Biochemist: The target is holo-[acyl-carrier-protein] synthase from Gemmatimonadota.

Target sequence: MAVIAIGLDVVEVARARGLLERHHDRILDRTLTPEERLYVDSLGDPAPAFAARLAAKEAVFKALQVFDGARTIGWRDIGVRRLGDGRPEAVLLGHAAAVVSRRDLTLHLSLSHSRDVAAAVAILEDAPRLGVS

Starting minibinder: GITMLDLMEYLLDELGDYFDDMQREAEENNFVRVVAPIEFEGEDYDLIIDVTKEDDGDIVWNVYAEQ

Predicted starting complex, target first:
């Protein structure tokens, strides 16, 4: 089992809030999947959760650059889903799914945000080879 | 280096007047590409904006940079 790549990104909540204030639906529609949009719109203050998704998508984007063709991965090619226990999961869609040339990889995602800052780490890991389950 | 958010912010802040035209072109012709030369932190890039109508009718915007 080996780490293949790591992506890290940090987004200031104030930057995300400014984008929401200046651009409204234009930024949300172009950066979020419909499922993500529904979640963010359900919140009283959407900016921290939005910043977290921007950071997560960038972190995943950076980790995927080890694959040929990954430069053109778009915002909506990377989804951030909440699991039943609240943990984040990265979902590769469209072109992002297409550029991943190996199927024995695991993509881990960790998110954190405060009032001021959202941070995300993506770790691309090689699966164990010797009879692991 | 220039991030996906830097590119999207530039597009929305600086090219926002062209958004409806690009959207309409993709809706009518399934695809449009716009290339805009930009400078970011002393480096020159081509900002590439691909607007695609997917098979399900969804309009997808991919924004990336090349040097």
């Amino acid at each position: 089992m080996a780490v293949i790549a790591i992506g890290l990104d940090v987004v200031e909540v104030a930057r995300a809030r400014g984008l929401l204030e200046r651009h409204h639906d234009r930024i949300l529609d172009r950066t979020l999947t419909p499922e993500e949009r529904l979640y963010v719109d359900s919140l009283g203050d959407p900016a921290p959760a939005f910043a977290a998704r921007l950071a997560a998508k960038e972190a995943v984007f950076k980790a995927l650059q080890v694959f040929d063709g990954a430069r053109t991965i778009g915002w909506r090619d990377i989804g951030v889903r909440r699991l039943g226990d609240g943990r984040p999961e990265a979902v590769l869609l469209g072109h992002a799914a297409a550029v991943v040339s190996r199927r024995d990889l695991t993509l881990h995602l960790s998110l954190s945000h405060s009032r001021d800052v959202a941070a995300a780490v993506a770790i691309l890991e090689d699966a164990p080879r010797l009879g692991v389950s | 280096g220039i991030t996906m958010l830097d590119l999207m912010e530039y597009l929305l802040d600086e090219l926002g007047d062209y958004f409806d035209d690009m959207q309409r072109e993709a809706e009518e012709n399934n695809f449009v590409r716009v290339v805009a030369p930009i400078e970011f932190e002393g480096e020159d890039y081509d900002l590439i904006i691909d607007v695609t109508k997917e098979d399900d009718g969804d309009i997808v915007w991919n924004v990336y940079a090349e040097q």

Structural biologist: The structures are computed rather than measured, so every effect on binding is a prediction.

Biochemist: What does p.Asp6Arg + p.Ala65Ile do to the binder?

Structural biologist: It underperforms the start in silico by a wide margin. Binder Asp6, in helix 1, forms a salt bridge with target Arg15, while Ala65, in strand 3, only grazes target Arg71. The variant has no reliable pose, so its contacts are unknown, but exchanging that salt bridge for a pair of positive charges is a plausible cause.

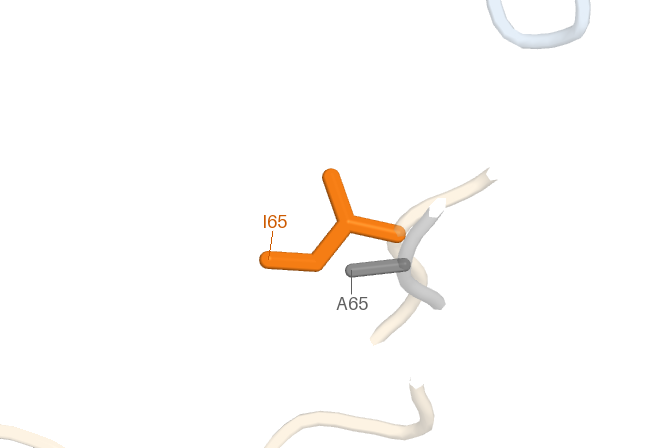
The p.Ala65Ile mutation overlaid on the earlier pose, with the old side chain gray and the new one orange; target residues, blue in close-ups, are too distant to appear. The close-ups each come from a single predicted structure, whose polar contacts are dashed; the text counts only contacts that most of the models share.

Biochemist: How about p.Glu9Asp + p.Asp20Lys?

Structural biologist: The predicted effect is strongly negative. In the starting helix, binder Glu9 bridges target Arg15 and Arg22 and rests against Leu19, and binder Asp20 pairs with target Arg26. The variant cannot be placed with confidence. Aspartate may be too short for Glu9's job, and lysine could repel Arg26.

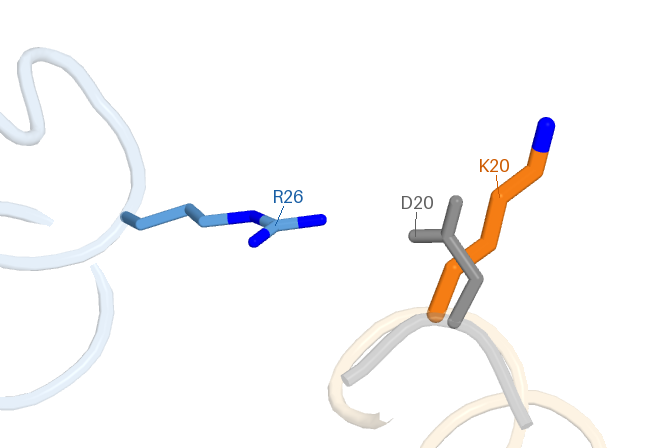
The p.Asp20Lys mutation overlaid on the earlier pose, with target Arg26.

Biochemist: And p.Trp61Arg + p.Tyr64Phe, both in strand 3?

Structural biologist: That design is inferior by the score. Binder Trp61 lies against target Arg30; arginine keeps the contact but brings a like charge close. Phe64 retains tyrosine's contact with target Thr72 and adds Arg71. Elsewhere, binder Leu12 gains target Arg30, and binder Phe19 loses target Arg26. I suspect the missing indole, since aromatic rings make good partners for arginine.

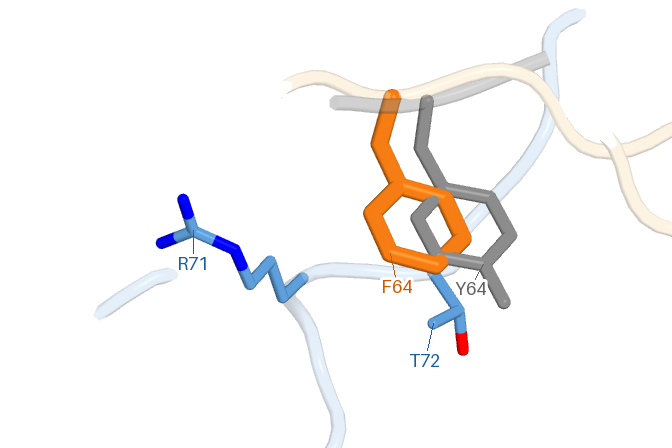
The p.Tyr64Phe mutation with target Arg71 and Thr72.

Biochemist: What comes of p.Asp6Glu + p.Glu66Tyr?

Structural biologist: The pair is predicted to destabilize the complex severely. Glu6 keeps the charge but makes no lasting contact, so the salt bridge to target Arg15 disappears. In strand 3, binder Glu66 pairs with target Arg71, whereas tyrosine merely brushes Thr72. Either loss could matter, and position 6 hints that geometry counts alongside charge.

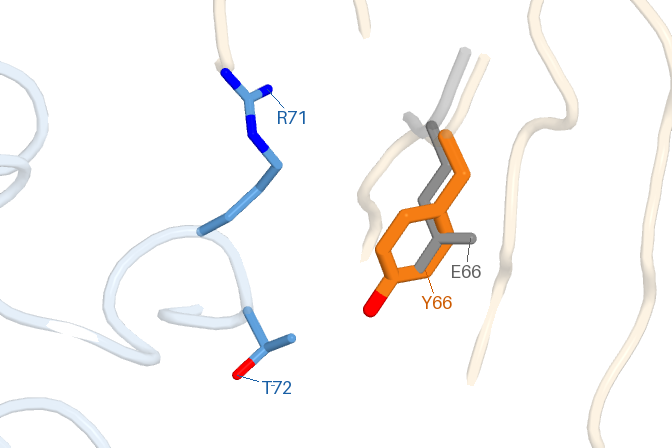
The p.Glu66Tyr mutation with target Arg71 and Thr72.

Biochemist: Where does p.Asp6Gln + p.Met8Arg land?

Structural biologist: Far below the start, as a much inferior design by the score. Glutamine lacks the charge that binder Asp6 offers target Arg15. Binder Met8 sits against target Ile27 and Arg30, where a cation would probably be unwelcome. With no trustworthy pose, both explanations rest on the starting structure.

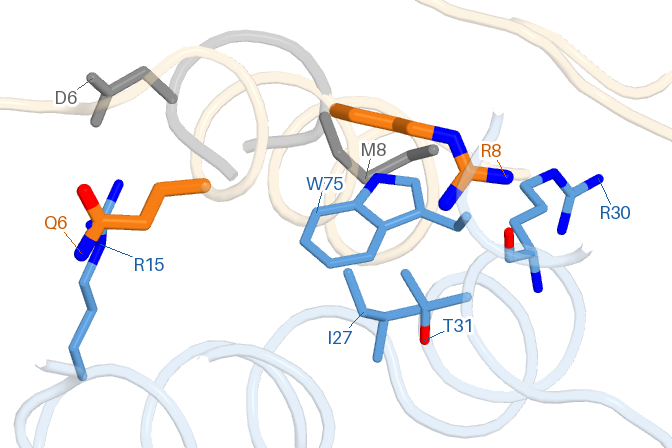
The p.Asp6Gln + p.Met8Arg mutations overlaid on the earlier pose, with target Arg15, Ile27, Arg30, Thr31 and Trp75.

Biochemist: What about p.Phe19Trp + p.Trp61Arg?

Structural biologist: It underperforms in silico. Binder Phe19, in helix 1, touches target Arg26 and Arg30, but tryptophan keeps only Arg30, and Arg61 has no consistent partner this time. Binder Leu12 again picks up Arg30, while the salt bridges from binder Asp20 to target Arg26 and binder Asp58 to target Arg76 vanish. Both Arg61 designs give up the indole against Arg30, which may be their shared weakness.

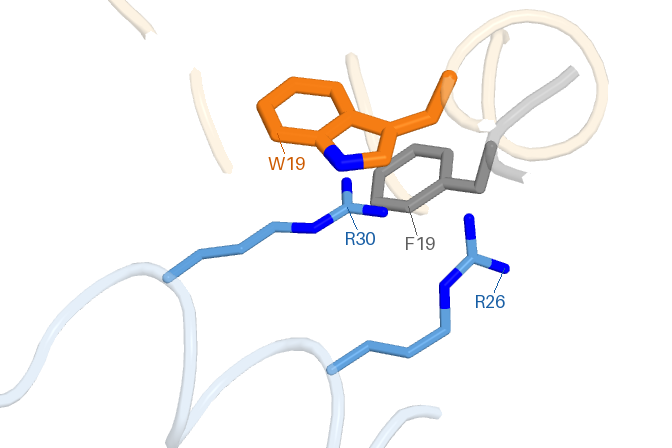
The p.Phe19Trp mutation with target Arg26 and Arg30.

Biochemist: How does p.Thr3Asp + p.Asp58Asn fare?

Structural biologist: Its predicted effect is large and negative. Binder Thr3, in the loop before helix 1, contacts target Glu58. Aspartate stays there, putting its charge near the target's own Asp9 and Glu58. In strand 3, neutral Asn58 loses the link that Asp58 makes to target Arg76. The design probably pays for both a new repulsion and a lost attraction.

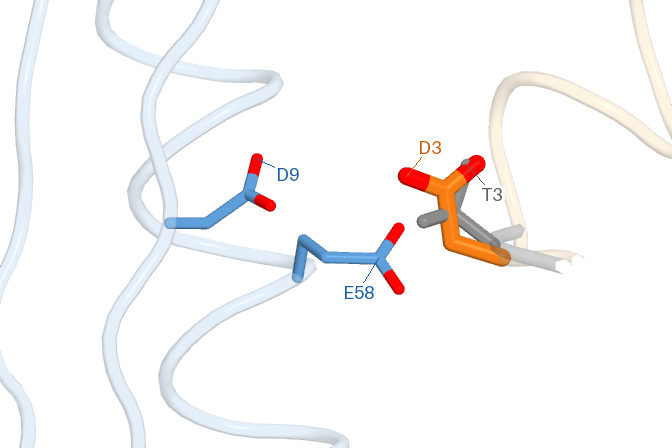
The p.Thr3Asp mutation with target Asp9 and Glu58.

Biochemist: What happens with p.Glu9Tyr + p.Glu66Gly?

Structural biologist: They are expected to destabilize the complex greatly, and the binder's position becomes uncertain. These mutations remove the carboxylates serving target Arg15 and Arg22 at one site and Arg71 at the other. Neither replacement can form a salt bridge, and glycine may also loosen the strand.

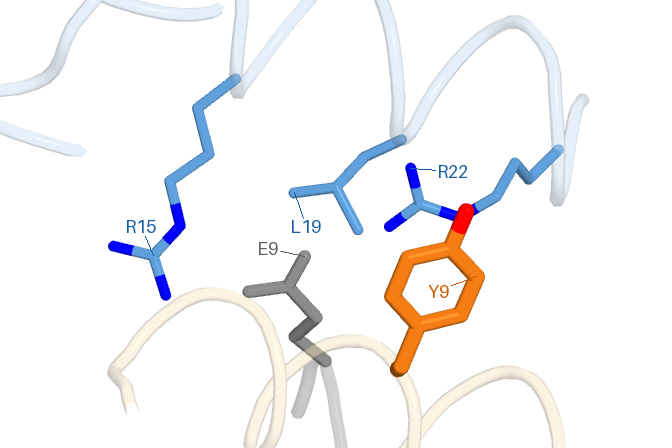
The p.Glu9Tyr mutation overlaid on the earlier pose, with target Arg15, Leu19 and Arg22.

Biochemist: And p.Leu12Ile + p.Glu66Met?

Structural biologist: By the score, that is far inferior. Binder Leu12, in helix 1, nestles against target His23, Arg26 and Ile27. Isoleucine, which branches closer to the backbone, loses Arg26, and binder Asp20's salt bridge to that arginine also goes. Met66 only skims target Arg71, suggesting that a long side chain without the charge is not enough.

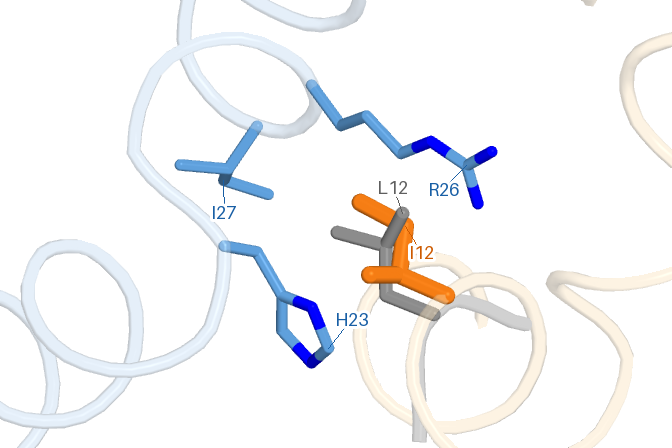
The p.Leu12Ile mutation with target His23, Arg26 and Ile27.

Biochemist: What is the prediction for p.Gly16Arg + p.Glu66Asp?

Structural biologist: The design underperforms badly in silico. Binder Gly16, in helix 1, hydrogen-bonds through its backbone to target Arg26, and a side chain might obstruct that close approach. Asp66 keeps its charge but may fall short of target Arg71. No dependable pose emerges to test either idea.

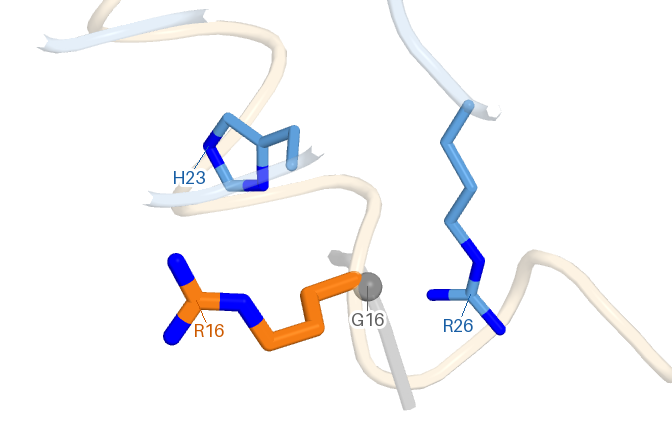
The p.Gly16Arg mutation overlaid on the earlier pose, with target His23 and Arg26.

Biochemist: How do p.Met4Ile + p.Glu9Gln compare with the best design so far?

Structural biologist: Their predicted effect is sharply negative against what is still the starting sequence. Binder Met4, early in helix 1, fits among target Glu58, Phe61, Gly74 and Trp75, with a backbone hydrogen bond to Glu58. The variant's placement is unresolved, but isoleucine may be too stubby for that site, and Gln9 has glutamate's length without its charge for target Arg15 and Arg22.

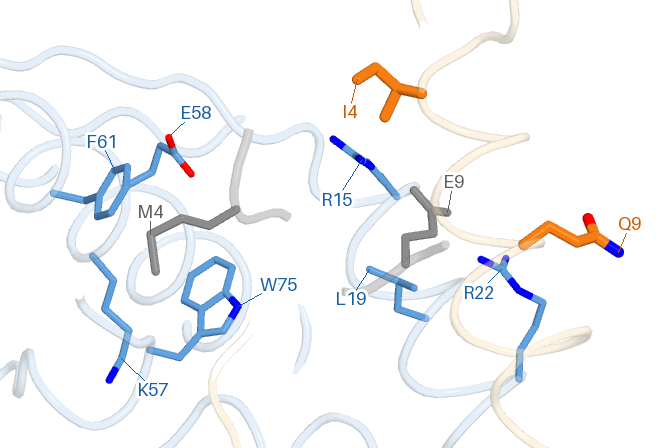
The p.Met4Ile + p.Glu9Gln mutations overlaid on the earlier pose, with target residues including Arg15, Arg22, Glu58, Phe61 and Trp75.

Biochemist: What about p.Leu5Tyr + p.Glu9Ile?

Structural biologist: I see a large predicted destabilization, with no convincing pose. Binder Leu5, in helix 1, tucks against target Arg15, Leu19, Leu54 and Trp75, a largely nonpolar patch that tyrosine may overfill. Ile9 might suit target Leu19, but it cannot pair with the neighboring arginines.

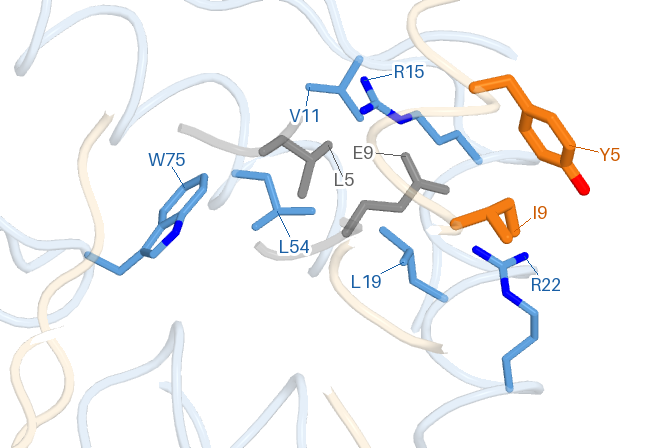
The p.Leu5Tyr + p.Glu9Ile mutations overlaid on the earlier pose, with target Val11, Arg15, Leu19, Arg22, Leu54 and Trp75.

Biochemist: And p.Met4Val + p.Gly16Met?

Structural biologist: That combination is greatly inferior by the score, and its binding mode is unclear. Valine, like isoleucine, may lack methionine's flexible reach toward target Phe61 and Trp75. Met16 is neutral, so if position 16 contributes, crowding near target Arg26 would explain both its replacements better than charge.

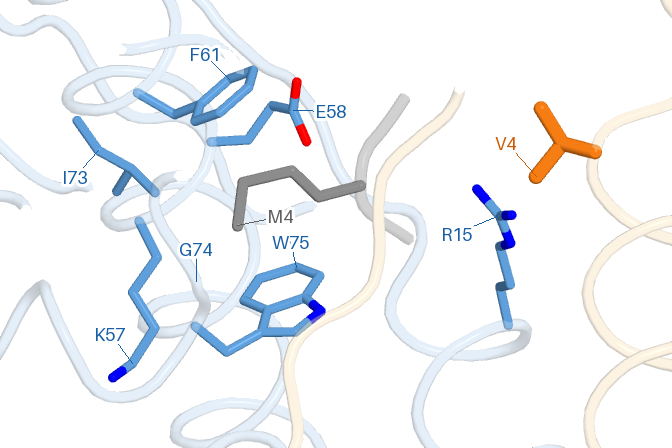
The p.Met4Val mutation overlaid on the earlier pose, with target residues including Glu58, Phe61, Gly74 and Trp75.

Biochemist: What does p.Asp17Glu + p.Ala36Val do?

Structural biologist: It outperforms the start in silico and becomes the best design so far, so both mutations carry forward. Neither binder position 17, in helix 1, nor 36, in strand 1, touches the target consistently before or after, so contacts do not explain the gain. Glutamate generally suits helices better than aspartate, and valine suits strands better than alanine, so either might steady the fold.

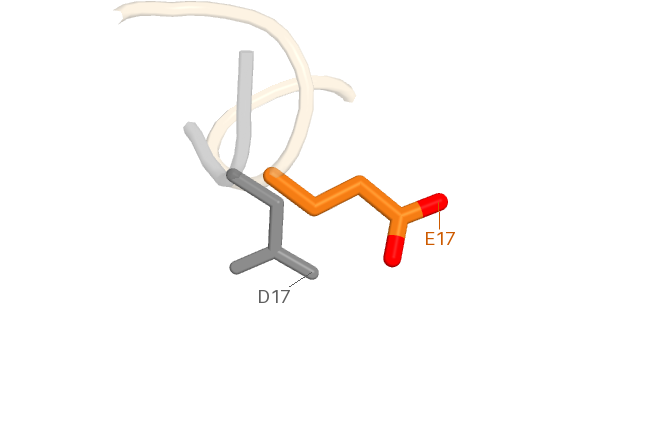
The p.Asp17Glu mutation, with no target residue near enough to draw.

Biochemist: On that background, what about p.Leu7Asn + p.Phe19Ile?

Structural biologist: The predicted effect is heavily negative, and the pose is unreliable. Binder Leu7 has no regular target partner, but asparagine could weaken helix 1 or its packing within the binder. Replacing Phe19 removes the ring lying against target Arg26 and Arg30. This pair alone cannot separate those possibilities.

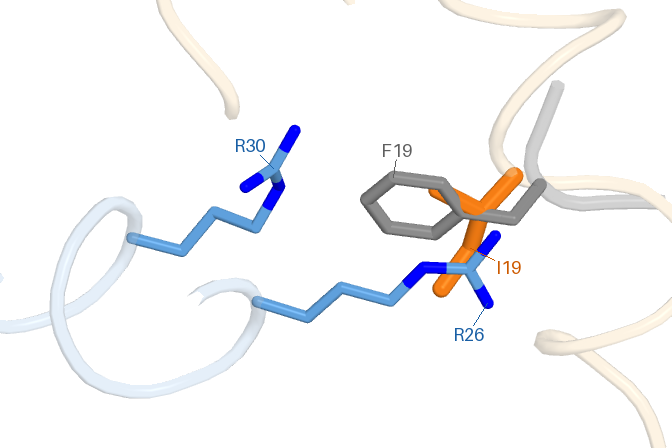
The p.Phe19Ile mutation overlaid on the earlier pose, with target Arg26 and Arg30.

Biochemist: How does p.Thr3Ile + p.Glu9Asp turn out?

Structural biologist: It markedly underperforms the best design so far in silico, without a well-defined pose. Isoleucine removes binder Thr3's hydroxyl beside target Glu58, and aspartate again shortens the side chain spanning target Arg15 and Arg22. Every replacement of binder Glu9 so far accompanies a large drop, suggesting that both length and charge matter, although none appears alone.

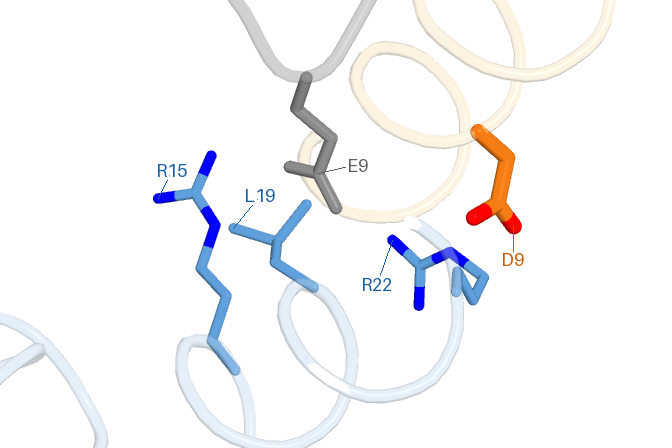
The p.Glu9Asp mutation overlaid on the earlier pose, with target Arg15, Leu19 and Arg22.

Biochemist: And p.Phe19Ile + p.Val32Leu?

Structural biologist: These are predicted to stabilize the complex relative to the best design so far, and both are kept. Binder Ile19 retains target Arg26 but gives up Arg30, and position 32, in strand 1, has no persistent target contact with either side chain. Those contacts do not account for the improvement. Isoleucine evidently can fit at 19, so the earlier drop probably involves Asn7, unless Leu32 compensates here.

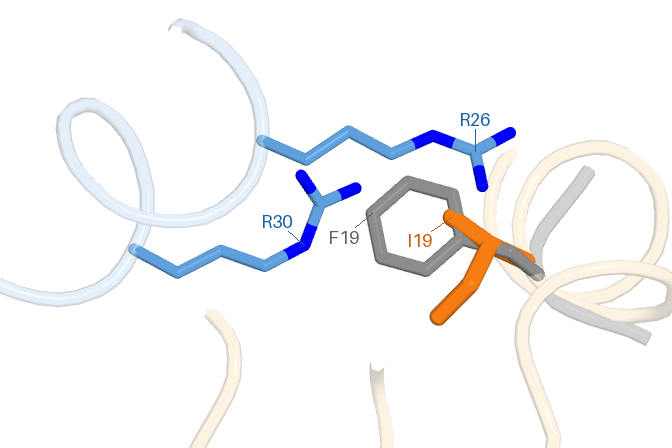
The p.Phe19Ile mutation with target Arg26 and Arg30.

Biochemist: Which design is best overall?

Structural biologist: That last one, carrying p.Asp17Glu + p.Phe19Ile + p.Val32Leu + p.Ala36Val. It is far superior to the start by the score, with a confidently predicted interface. The original salt bridges persist, binder Gln23 now hydrogen-bonds to target Arg30, and binder Met8 also reaches target Thr31.

Final sequence: GITMLDLMEYLLDELGEYIDDMQREAEENNFLRVVVPIEFEGEDYDLIIDVTKEDDGDIVWNVYAEQ

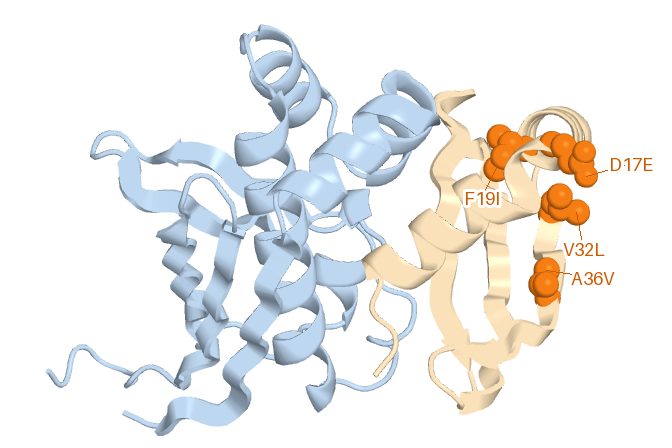
The whole final complex, with the target pale blue, the binder pale orange and side chains that differ from the start as orange spheres.

Biochemist: So what does this target want from a binder?

Structural biologist: The predictions favor carboxylates of suitable length facing its arginines: binder Asp6 for Arg15, Glu9 for Arg15 and Arg22, Asp13 for Arg22, Asp20 for Arg26, Asp58 for Arg76 and Glu66 for Arg71. They also favor close nonpolar packing, with flexible binder Met4 at target Phe61 and Trp75, Leu5 at target Leu19 and Leu54, and Met8 and Leu12 at target Ile27. Binder Gly16 seems to leave room for target Arg26, Ile19 suffices beside that arginine, and Trp61 offers a ring to target Arg30.

Because the mutations come in pairs, each preference is an inference. Still, the predictions argue against neutralizing or resizing those acids, placing cations near the target's arginines, or putting an acid at binder position 3 near target Asp9 and Glu58. They also discourage beta-branching at binder positions 4 and 12, and extra bulk at 5 and 16. What they favor is preserving that interface while making conservative changes around it, mostly at positions that do not touch the target.